# Replacements in a minibinder against the Leptolinea ribonuclease P protein component

The target is the ribonuclease P protein component from Leptolinea.

Target sequence: MKRRFRLTRSNDIKRVRRAGKSYAHPLVVLVVSTASENTHRIAIITGKSVGGAVERNLIRRRLRAICDHLLPEMKPGFEAVLIARGPSQKAEFRDLENVVSSVFQRAGLINISNG

Starting binder sequence: QSSFEKKMLKWQRENPLDGVPEAQLDPKDVRSTLYLAAQFYLDARKAEKAKDYDDAAIFYKAGIQYLEQIDDPLAKEWIPELEKALEKARKKL

Backbone model:
């Protein structure tokens, strides 16, 4: 994921986690705050509930790849934190991709093409 | 707290997924929704014990949101417990 689309500062991540609107799914939770019209930045969080360091690194890489695939479809004007839950490590990649797409859609962050 | 946490663990043991992954559960189904809410509670407890109070609050809130989607006596019983846990976690932020 290009650096400009990463939410990296600790204070920004805390602000979004604490004040953002949550869209929960069994595999992930998406927390979203509004931002300037020209930005959208995403942090990927893998907590201890996902597993040890190896498991957390693997799921983080999978989620990053999924977000990279979705970026062309995303609307600007948000900062988000995408939090992996333990069951995400056992999900098939395609299922995880569909789930991540669905929470971004529920949050109204995906452009609906062809219309 | 350990009492309600033990209750959730016992409830999930008595109400297993029967091999169905959490990702495939129907959140509109009452039993599935109770299972998911219990799991969010337990994940929040795990985060809280690791002093990750931001994640704990997020997971407690998620559990409450799932329980609010159903009209069931257990959901009505569990919501106040999750709300109490959520407020306790928020005081640590």
């Amino acid at each position: 994921m290009k650096r400009r689309f990463r939410l990296t500062r600790s204070n920004d991540i805390k602000r979004v986690r604490r004040a953002g609107k949550s869209y929960a799914h069994p595999l992930v939770v998406l927390v979203v705050s509004t931002a300037s019209e020209n930005t959208h930045r995403i942090a990927i969080i893998t907590g201890k509930s996902v597993g040890g360091a190896v498991e957390r690194n693997l799921i983080r890489r999978r989620l990053r790849a999924i977000c990279d695939h979705l970026l062309p479809e995303m609307k600007p004007g948000f900062e988000a934190v995408l939090i992996a839950r333990g069951p995400s490590q056992k999900a098939e990649f395609r299922d995880l991709e569909n789930v991540v797409s669905s929470v971004f859609q529920r949050a109204g962050l995906i452009n609906i093409s062809n219309g | 707290q350990s009492s309600f946490e033990k209750k959730m663990l016992k409830w999930q043991r008595e109400n297993p997924l029967d091999g169905v992954p959490e990702a495939q559960l129907d959140p509109k189904d009452v039993r599935s929704t109770l299972y998911l809410a219990a799991q969010f509670y337990l994940d929040a407890r795990k985060a809280e014990k690791a002093k990750d109070y931001d994640d704990a609050a997020i997971f407690y809130k998620a559990g409450i949101q799932y329980l609010e989607q159903i009209d069931d006596p257990l959901a009505k019983e569990w919501i106040p417990e999750l709300e109490k846990a959520l407020e306790k976690a928020r005081k640590k932020l």

All structures and binding effects described here, however plausible, are computed predictions rather than measurements.

## Round 1: Pro27Val/Gln39Ser/Leu42Phe/Asp55Ser

In the starting binder, Asp55 (helix 3) forms a salt bridge with target Arg17, and Gln39 (helix 2) grazes target Arg85. Binder Pro27 (loop) and Leu42 (helix 2) make no lasting contact. The replacements leave the predicted hold on the target tighter, and this variant becomes the baseline. Ser55 hydrogen-bonds to Arg17, suggesting that a neutral partner suffices there, although no single replacement can be credited.

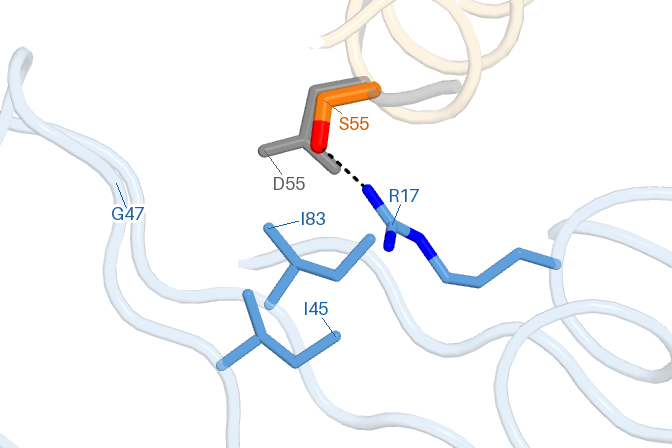
Asp55Ser near target Arg17 and Ile83, with the old side chain gray, the new one orange and target residues blue. In every panel, a dashed line is a polar contact in that particular model; only those that persist from model to model count as bonds in the text.

## Round 2: Glu22Gln/Phe40Arg

Binder Glu22 (loop) touches target Pro87, while Phe40 (helix 2) rests against target Val29 and Arg85. The pair greatly weakens predicted binding and is dropped. The variant cannot be placed reliably; arginine plausibly suits neither the nonpolar valine nor the like-charged Arg85.

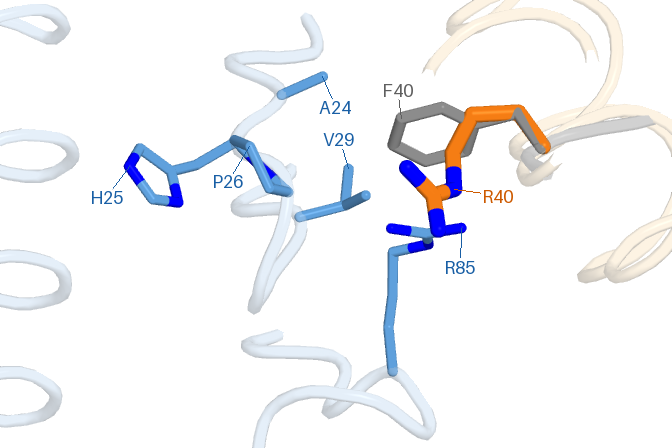
Phe40Arg, laid onto the earlier design's pose, near target Val29 and Arg85.

## Round 3: Leu25Phe/Lys61Arg/Gln65Glu/Leu93Tyr

The binder's terminal Leu93 touches target Arg18, and Gln65 (helix 3) grazes target Ser22. Binder Leu25 (loop) and Lys61 (helix 3) lack stable contacts. Set against the baseline, the variant is predicted to be a roughly equivalent binder and is not kept. Tyr93 retains Arg18 and Phe25 reaches target Pro26, but contacts lost elsewhere may offset any benefit.

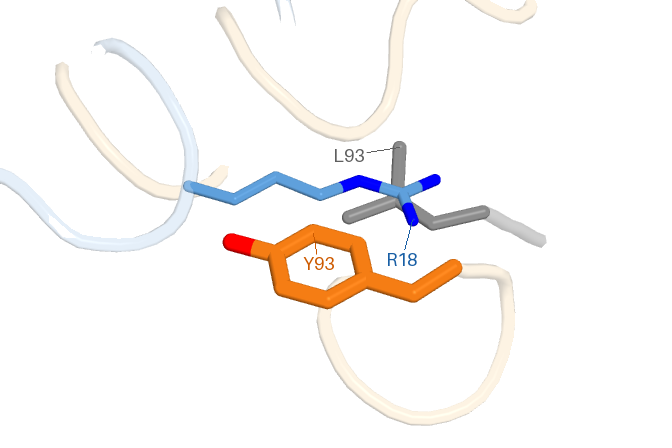
Leu93Tyr beside target Arg18.

## Round 4: Ala23Asn/Leu36Met/Phe40Ala/Ile58Val

Binder Ala23 (loop) meets target Leu27, Leu36 (helix 2) meets target Pro26, and Phe40 covers target Val29 and Arg85. Binder Ile58 (helix 3) lies against target Arg17, Val29, Val31 and Ile83. The result is a large loss of predicted affinity, so the baseline stands. No dependable binding mode emerges. Removing the Phe40 ring probably costs nonpolar packing, though its effect is not isolated.

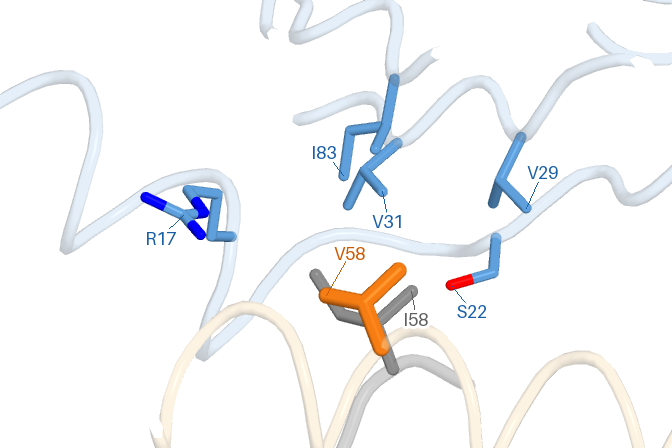
Ile58Val among target Arg17, Val29, Val31 and Ile83.

## Round 5: Glu22Tyr/Leu36Tyr/Asp54Glu/Tyr66Leu

On binder helix 3, Asp54 touches target Arg17 and ion-pairs with target Arg18, while Tyr66 contacts target Ala24 and hydrogen-bonds to its backbone. Binder Glu22 and Leu36 touch target Pro87 and Pro26, respectively. The combination appears to impair modelled binding and is discarded. Glu54 bridges both arginines, Tyr22 shifts to target Leu27 and Tyr36 keeps Pro26, but Leu66 only skims Ala24. That loss may outweigh the added salt bridge.

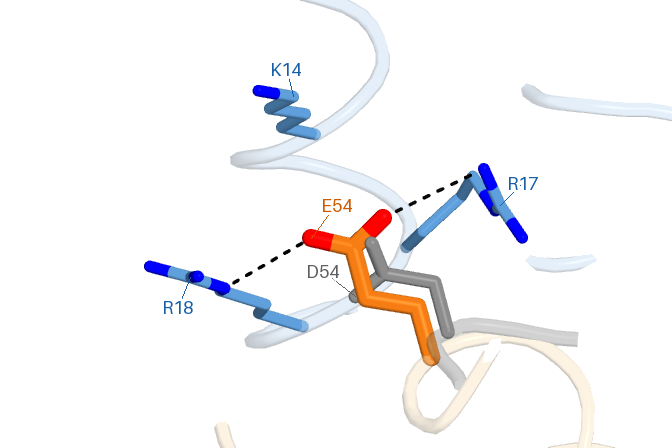
Asp54Glu with target Lys14, Arg17 and Arg18.

## Round 6: Asp54Glu/Ile58Leu

Binder Asp54 engages target Arg17 and Arg18, and Ile58 spans target Arg17 and the strand residues Val29, Val31 and Ile83. The replacements leave the predicted hold far looser than the baseline's and are rejected. Glu54 preserves the Arg18 salt bridge, but Leu58 retains only Val31, and binder Phe59 loses target Arg85. Leucine branches farther from the backbone than isoleucine and may fit this surface poorly.

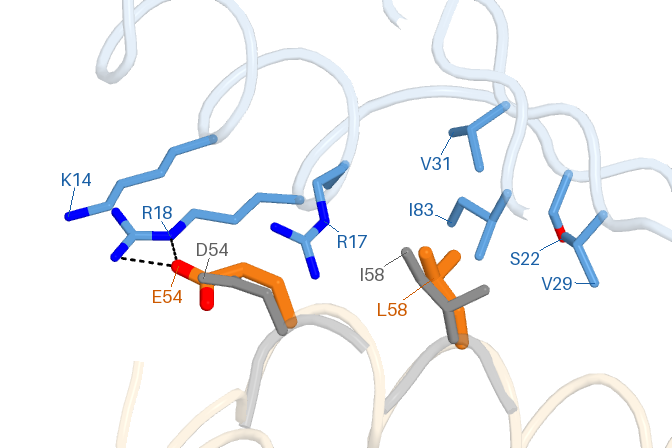
Ile58Leu and Asp54Glu with target Arg17, Arg18, Val29, Val31 and Ile83.

## Round 7: Ser39Trp/Tyr66Leu

Binder Ser39 sits at the edge of target Arg85, and Tyr66 engages target Ala24. The pair sharply weakens predicted binding and is dropped. Trp39 gains no contact despite its bulk, Leu66 disengages, and binder Phe59 loses Arg85. Both crowding at position 39 and the missing ring at 66 could contribute.

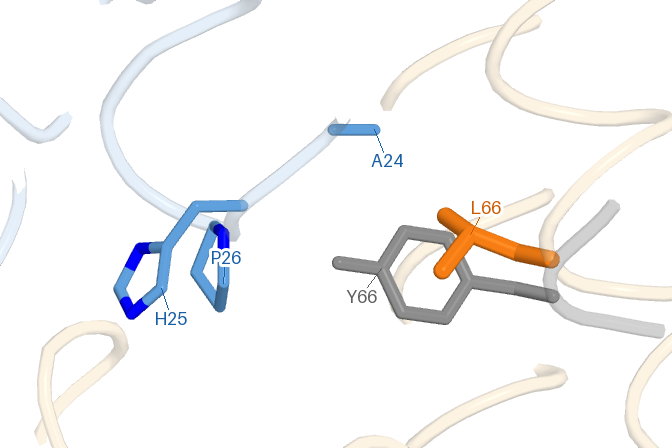
Tyr66Leu near target Ala24, His25 and Pro26.

## Round 8: Asp54Glu/Ile58Val/Gln65Asp/Tyr66Leu

Along binder helix 3, these positions face target Arg17 and Arg18, the nonpolar strand patch, Ser22 and Ala24, in that order. The variant is predicted to be a weaker binder than the baseline, which is retained. Asp65 gains hydrogen bonding to Ser22, but Glu54 makes no salt bridge, Val58 keeps only Arg17, and Leu66 touches Ala24 without a hydrogen bond. Binder Asp52 also loses its bridge to Arg17. The local gain seemingly cannot repay these losses.

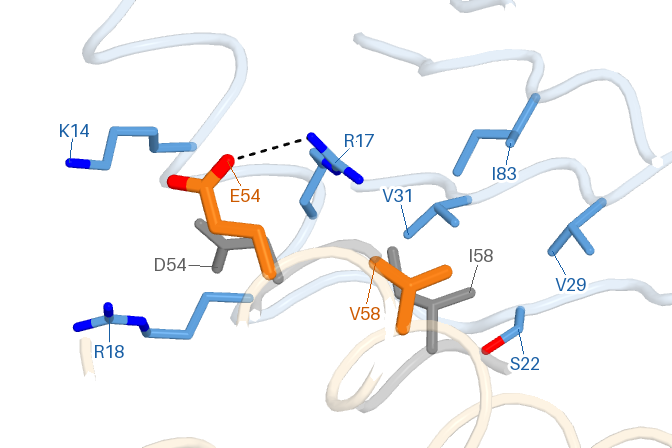
Ile58Val and Asp54Glu with target Arg17, Arg18, Val29, Val31 and Ile83.

## Round 9: Phe4Glu/Ala23Ser/Asp54Glu/Tyr66Met

Binder Phe4 (helix 1) has no persistent target contact; Ala23 touches target Leu27, Asp54 target Arg17 and Arg18, and Tyr66 target Ala24. Predicted affinity falls steeply, and the baseline stays. Ser23 keeps Leu27 and Glu54 keeps the Arg18 bridge, whereas Met66 comes away from the target. Losing the ring is a likely cause, though a charge at position 4 might also disturb the binder's fold.

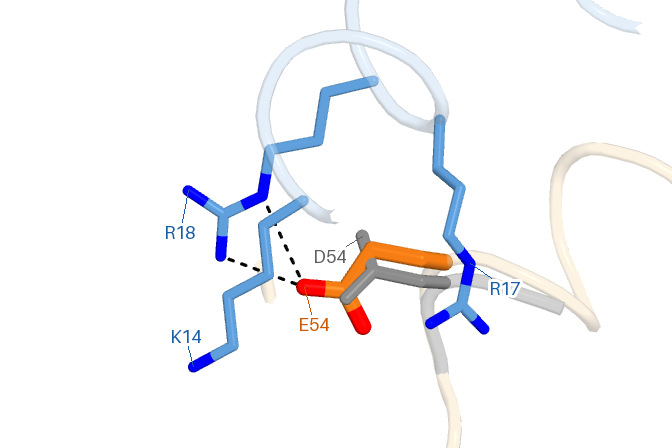
Asp54Glu beside target Lys14, Arg17 and Arg18.

## Round 10: Glu22Ile/Ser39Gln

Binder Glu22 touches target Pro87, and Ser39, here returned to its starting identity, grazes target Arg85. The pair appears to impair computed binding and is not kept. Ile22 reaches target Pro26 as well as Pro87, binder Ala23 gains target Asp95, and Gln39 remains peripheral. These contacts do not explain the decline.

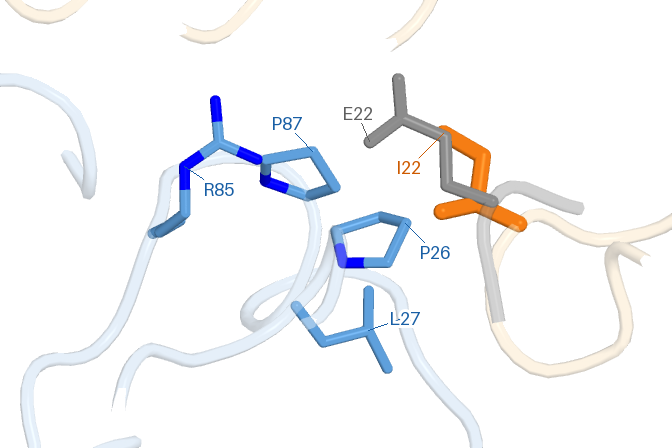
Glu22Ile near target Pro26, Leu27, Arg85 and Pro87.

## Round 11: Asp43Asn/Ala62Met

Binder Asp43 (helix 2) forms a salt bridge with target Arg85, and Ala62 (helix 3) lightly contacts target Ala24. The replacements leave the predicted hold much looser and are rejected. The modelled arrangement is too uncertain to assign contacts. Asparagine removes the charge that complements Arg85, and methionine may be too large for its space; either could be responsible.

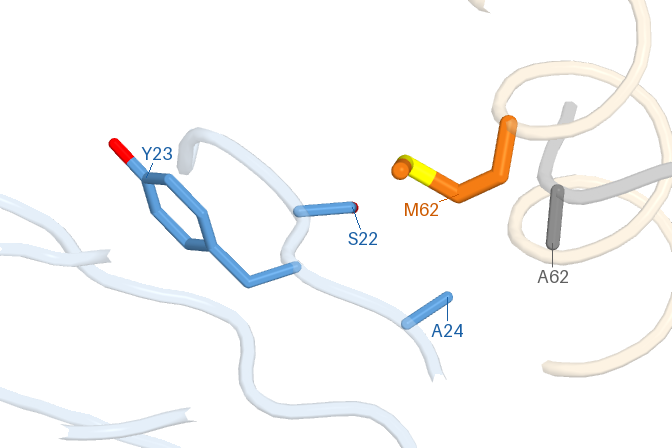
Ala62Met near target Ser22, Tyr23 and Ala24.

## Round 12: Ala23Ser/Val30Pro/Asp54Glu/Ile58Val

Binder Ala23 meets target Leu27, Asp54 target Arg17 and Arg18, and Ile58 the strand patch; Val30 (helix 2) has no regular partner. Together the replacements have essentially no effect on predicted binding, and the baseline remains. Ser23 and Val58 preserve their predecessors' contacts, Glu54 touches target Lys14 and Arg17 without a salt bridge, and binder Ser39 hydrogen-bonds to target Arg85. Glu54 and Val58 thus seem tolerable, pointing to their companion replacements in earlier losses.

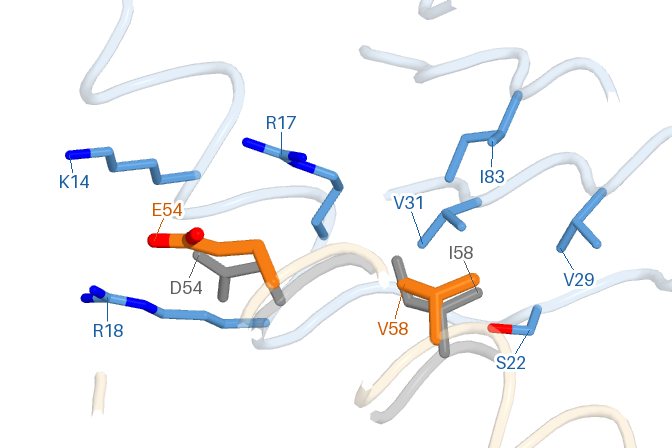
Ile58Val and Asp54Glu among target Lys14, Arg17, Val29, Val31 and Ile83.

## Round 13: Phe40Asn/Asp54Leu/Ile58Phe/Tyr66Ser

Binder Phe40 and Ile58 both contact target Val29 on the strand patch, Asp54 pairs with target Arg18, and Tyr66 engages target Ala24. The variant shows a large predicted affinity loss and is discarded. No trustworthy complex results. Small polar residues at 40 and 66 probably strip away packing, while Phe58 may overfill its site.

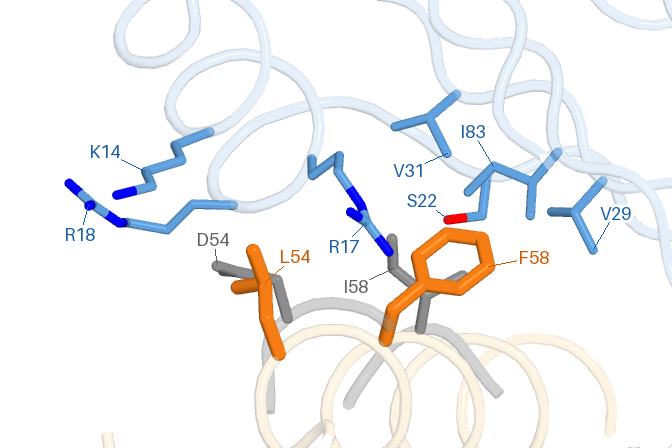
Ile58Phe and Asp54Leu with target Arg17, Arg18, Val29, Val31 and Ile83.

## Round 14: Leu36Phe/Asp54Val/Phe59Ile/Gln65Arg

Binder Phe59 (helix 3) lies against target Val29, Ile83 and Arg85. Binder Leu36 touches target Pro26, Asp54 pairs with target Arg18, and Gln65 skims target Ser22. The set appears to impair modelled binding severely and is dropped. With the binder's placement unresolved, the cause is uncertain; losing the Phe59 ring and making the binder more positive against a basic target are both candidates.

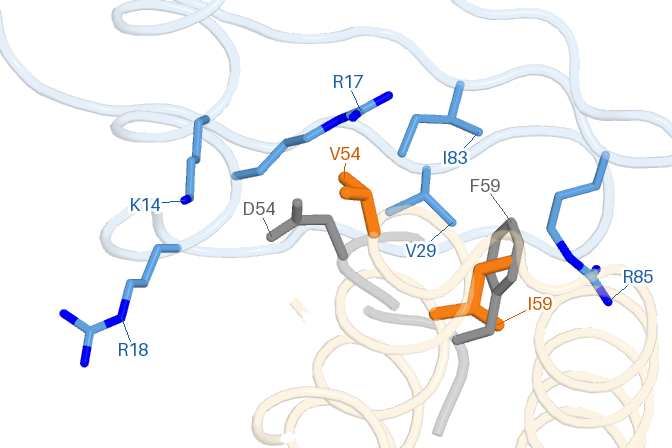
Asp54Val and Phe59Ile with target Arg17, Arg18, Val29, Ile83 and Arg85.

## Round 15: Glu22Asn/Phe40Tyr

Binder Glu22 contacts target Pro87, and Phe40 contacts target Val29 and Arg85. The replacements leave the predicted hold about as it was and are not adopted. These contacts persist, and Tyr40 adds a hydrogen bond to the backbone of target His25, while binder Ile58 loses Val29 and Phe59 loses Arg85. Keeping an aromatic ring at 40 probably explains the tolerance.

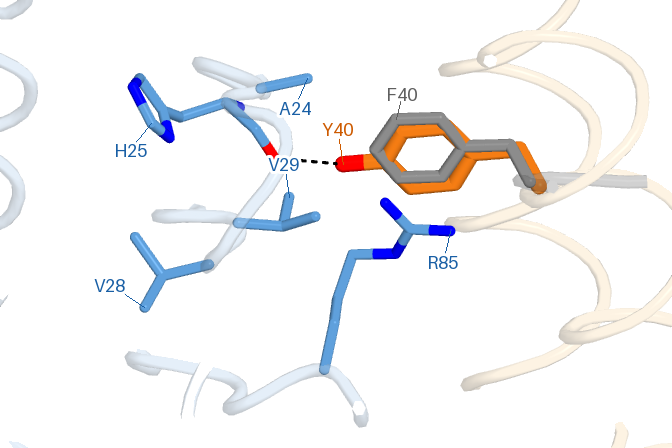
Phe40Tyr near target His25, Val29 and Arg85.

## Round 16: Lys46Asn/Asp54Leu

Binder Lys46 (helix 2) leans on target Lys48 and Ser49, and Asp54 bridges to target Arg18. The pair has little effect on predicted binding, leaving the baseline in place. Asn46 loses contact, while Leu54 lies along target Lys14, Arg17 and Arg18. The salt bridge seems dispensable, perhaps because leucine can use the nonpolar stems of these long side chains.

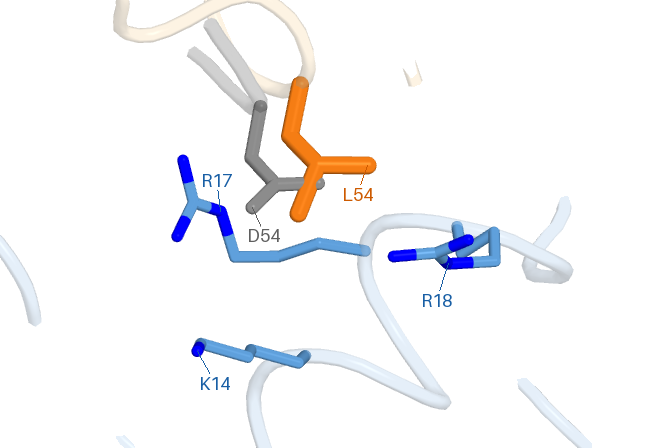
Asp54Leu beside target Lys14, Arg17 and Arg18.

## Round 17: Tyr66Phe/Pro80Lys

Binder Tyr66 touches target Ala24 and hydrogen-bonds to its backbone; Pro80 (helix 4) makes no sustained contact. The variant is predicted to be a stronger binder than the baseline and replaces it. Phe66 gives up the hydrogen bond but lies across target Ala24, His25 and Pro26, while Lys80 stays off the interface. The ring may settle better without its hydroxyl, or removing proline may steady helix 4; the effects are not separated.

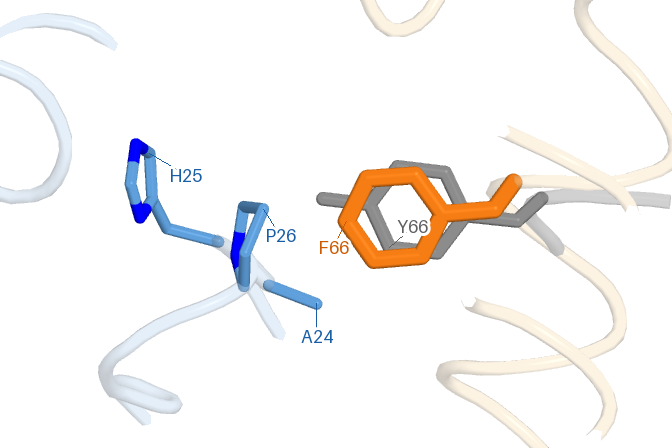
Tyr66Phe with target Ala24, His25 and Pro26.

## Round 18: Phe40Met/Ile58Leu

In the new baseline, binder Phe40 touches target Val29 and Arg85, and Ile58 touches target Arg17, Val29, Val31 and Ile83. A large loss of predicted affinity follows, and the pair is rejected. Met40 and Leu58 both lose Val29 while keeping their other partners, and binder Asp54 loses Arg17. Covering Val29 apparently depends on shape as well as hydrophobicity.

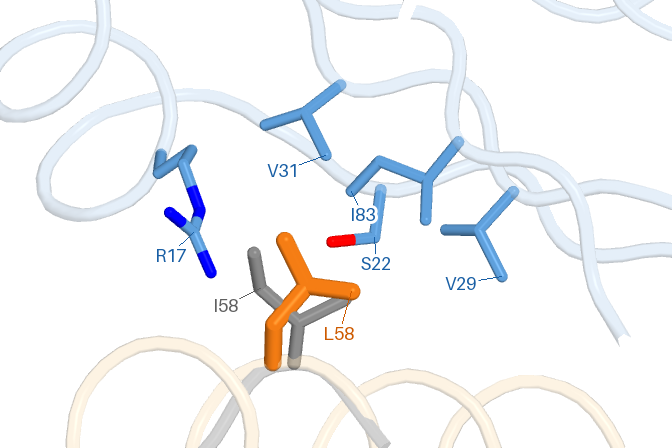
Ile58Leu among target Arg17, Val29, Val31 and Ile83.

## Round 19: Lys61Met/Ala62Gly

On binder helix 3, Lys61 brushes target Gly20 and Ser22, and Ala62 brushes target Ala24. The pair appears to have no real effect on computed binding and is not carried forward. Both new residues remain marginal, which may explain the parity, although binder Phe40 and Gln65 gain contact with Ala24.

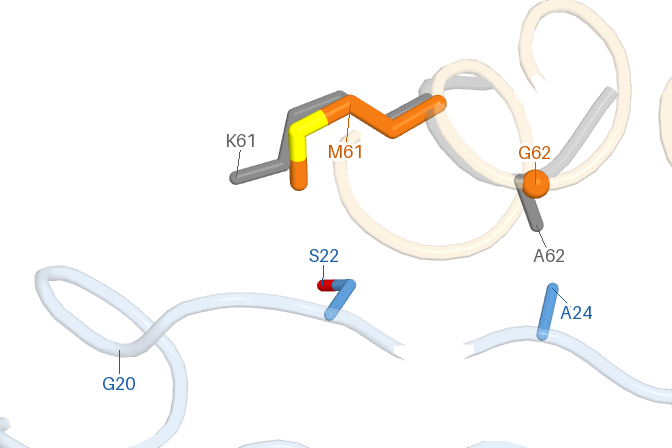
Lys61Met and Ala62Gly near target Gly20, Ser22 and Ala24.

## Final design: Pro27Val/Gln39Ser/Leu42Phe/Asp55Ser/Tyr66Phe/Pro80Lys

The best design combines rounds 1 and 17. It is predicted to bind far better than the starting binder, with a confidently modelled interface.

Final binder sequence: QSSFEKKMLKWQRENPLDGVPEAQLDVKDVRSTLYLAASFYFDARKAEKAKDYDSAAIFYKAGIQFLEQIDDPLAKEWIKELEKALEKARKKL

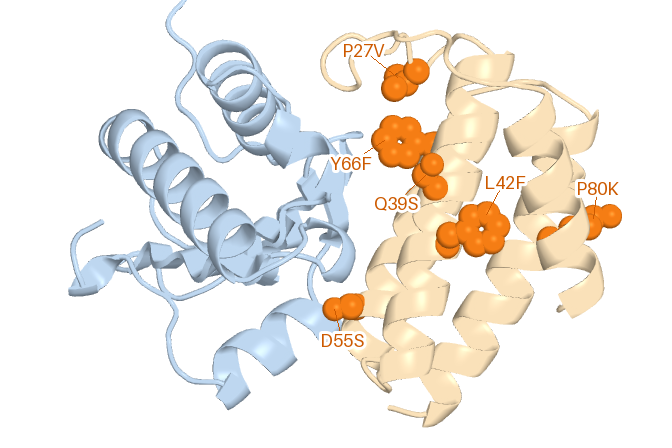
The final complex, with the target pale blue, the binder pale orange and side chains that differ from the start as orange spheres.

## What the target wants from a binder

The predictions favor a closely fitted nonpolar center, with binder Phe40, Ile58 and Phe59 covering target Val29, Val31 and Ile83. Position 40 suits phenylalanine or tyrosine, and position 58 suits β-branched isoleucine, with valine tolerated in one setting. Position 66 favors an aromatic ring, with phenylalanine spanning target Ala24 to Pro26 in the best design.

Around this center, the favored binder offers Asp43 to target Arg85, and Asp52 and Ser55 to target Arg17, while keeping a small serine at 39. Binder position 54 is more permissive, accepting glutamate or leucine in some combinations.

The predictions argue against nonaromatic residues at 40 or 66, leucine or phenylalanine at 58, and neutralizing Asp43 while enlarging Ala62. Each of these preferences is inferred from replacements made in combination.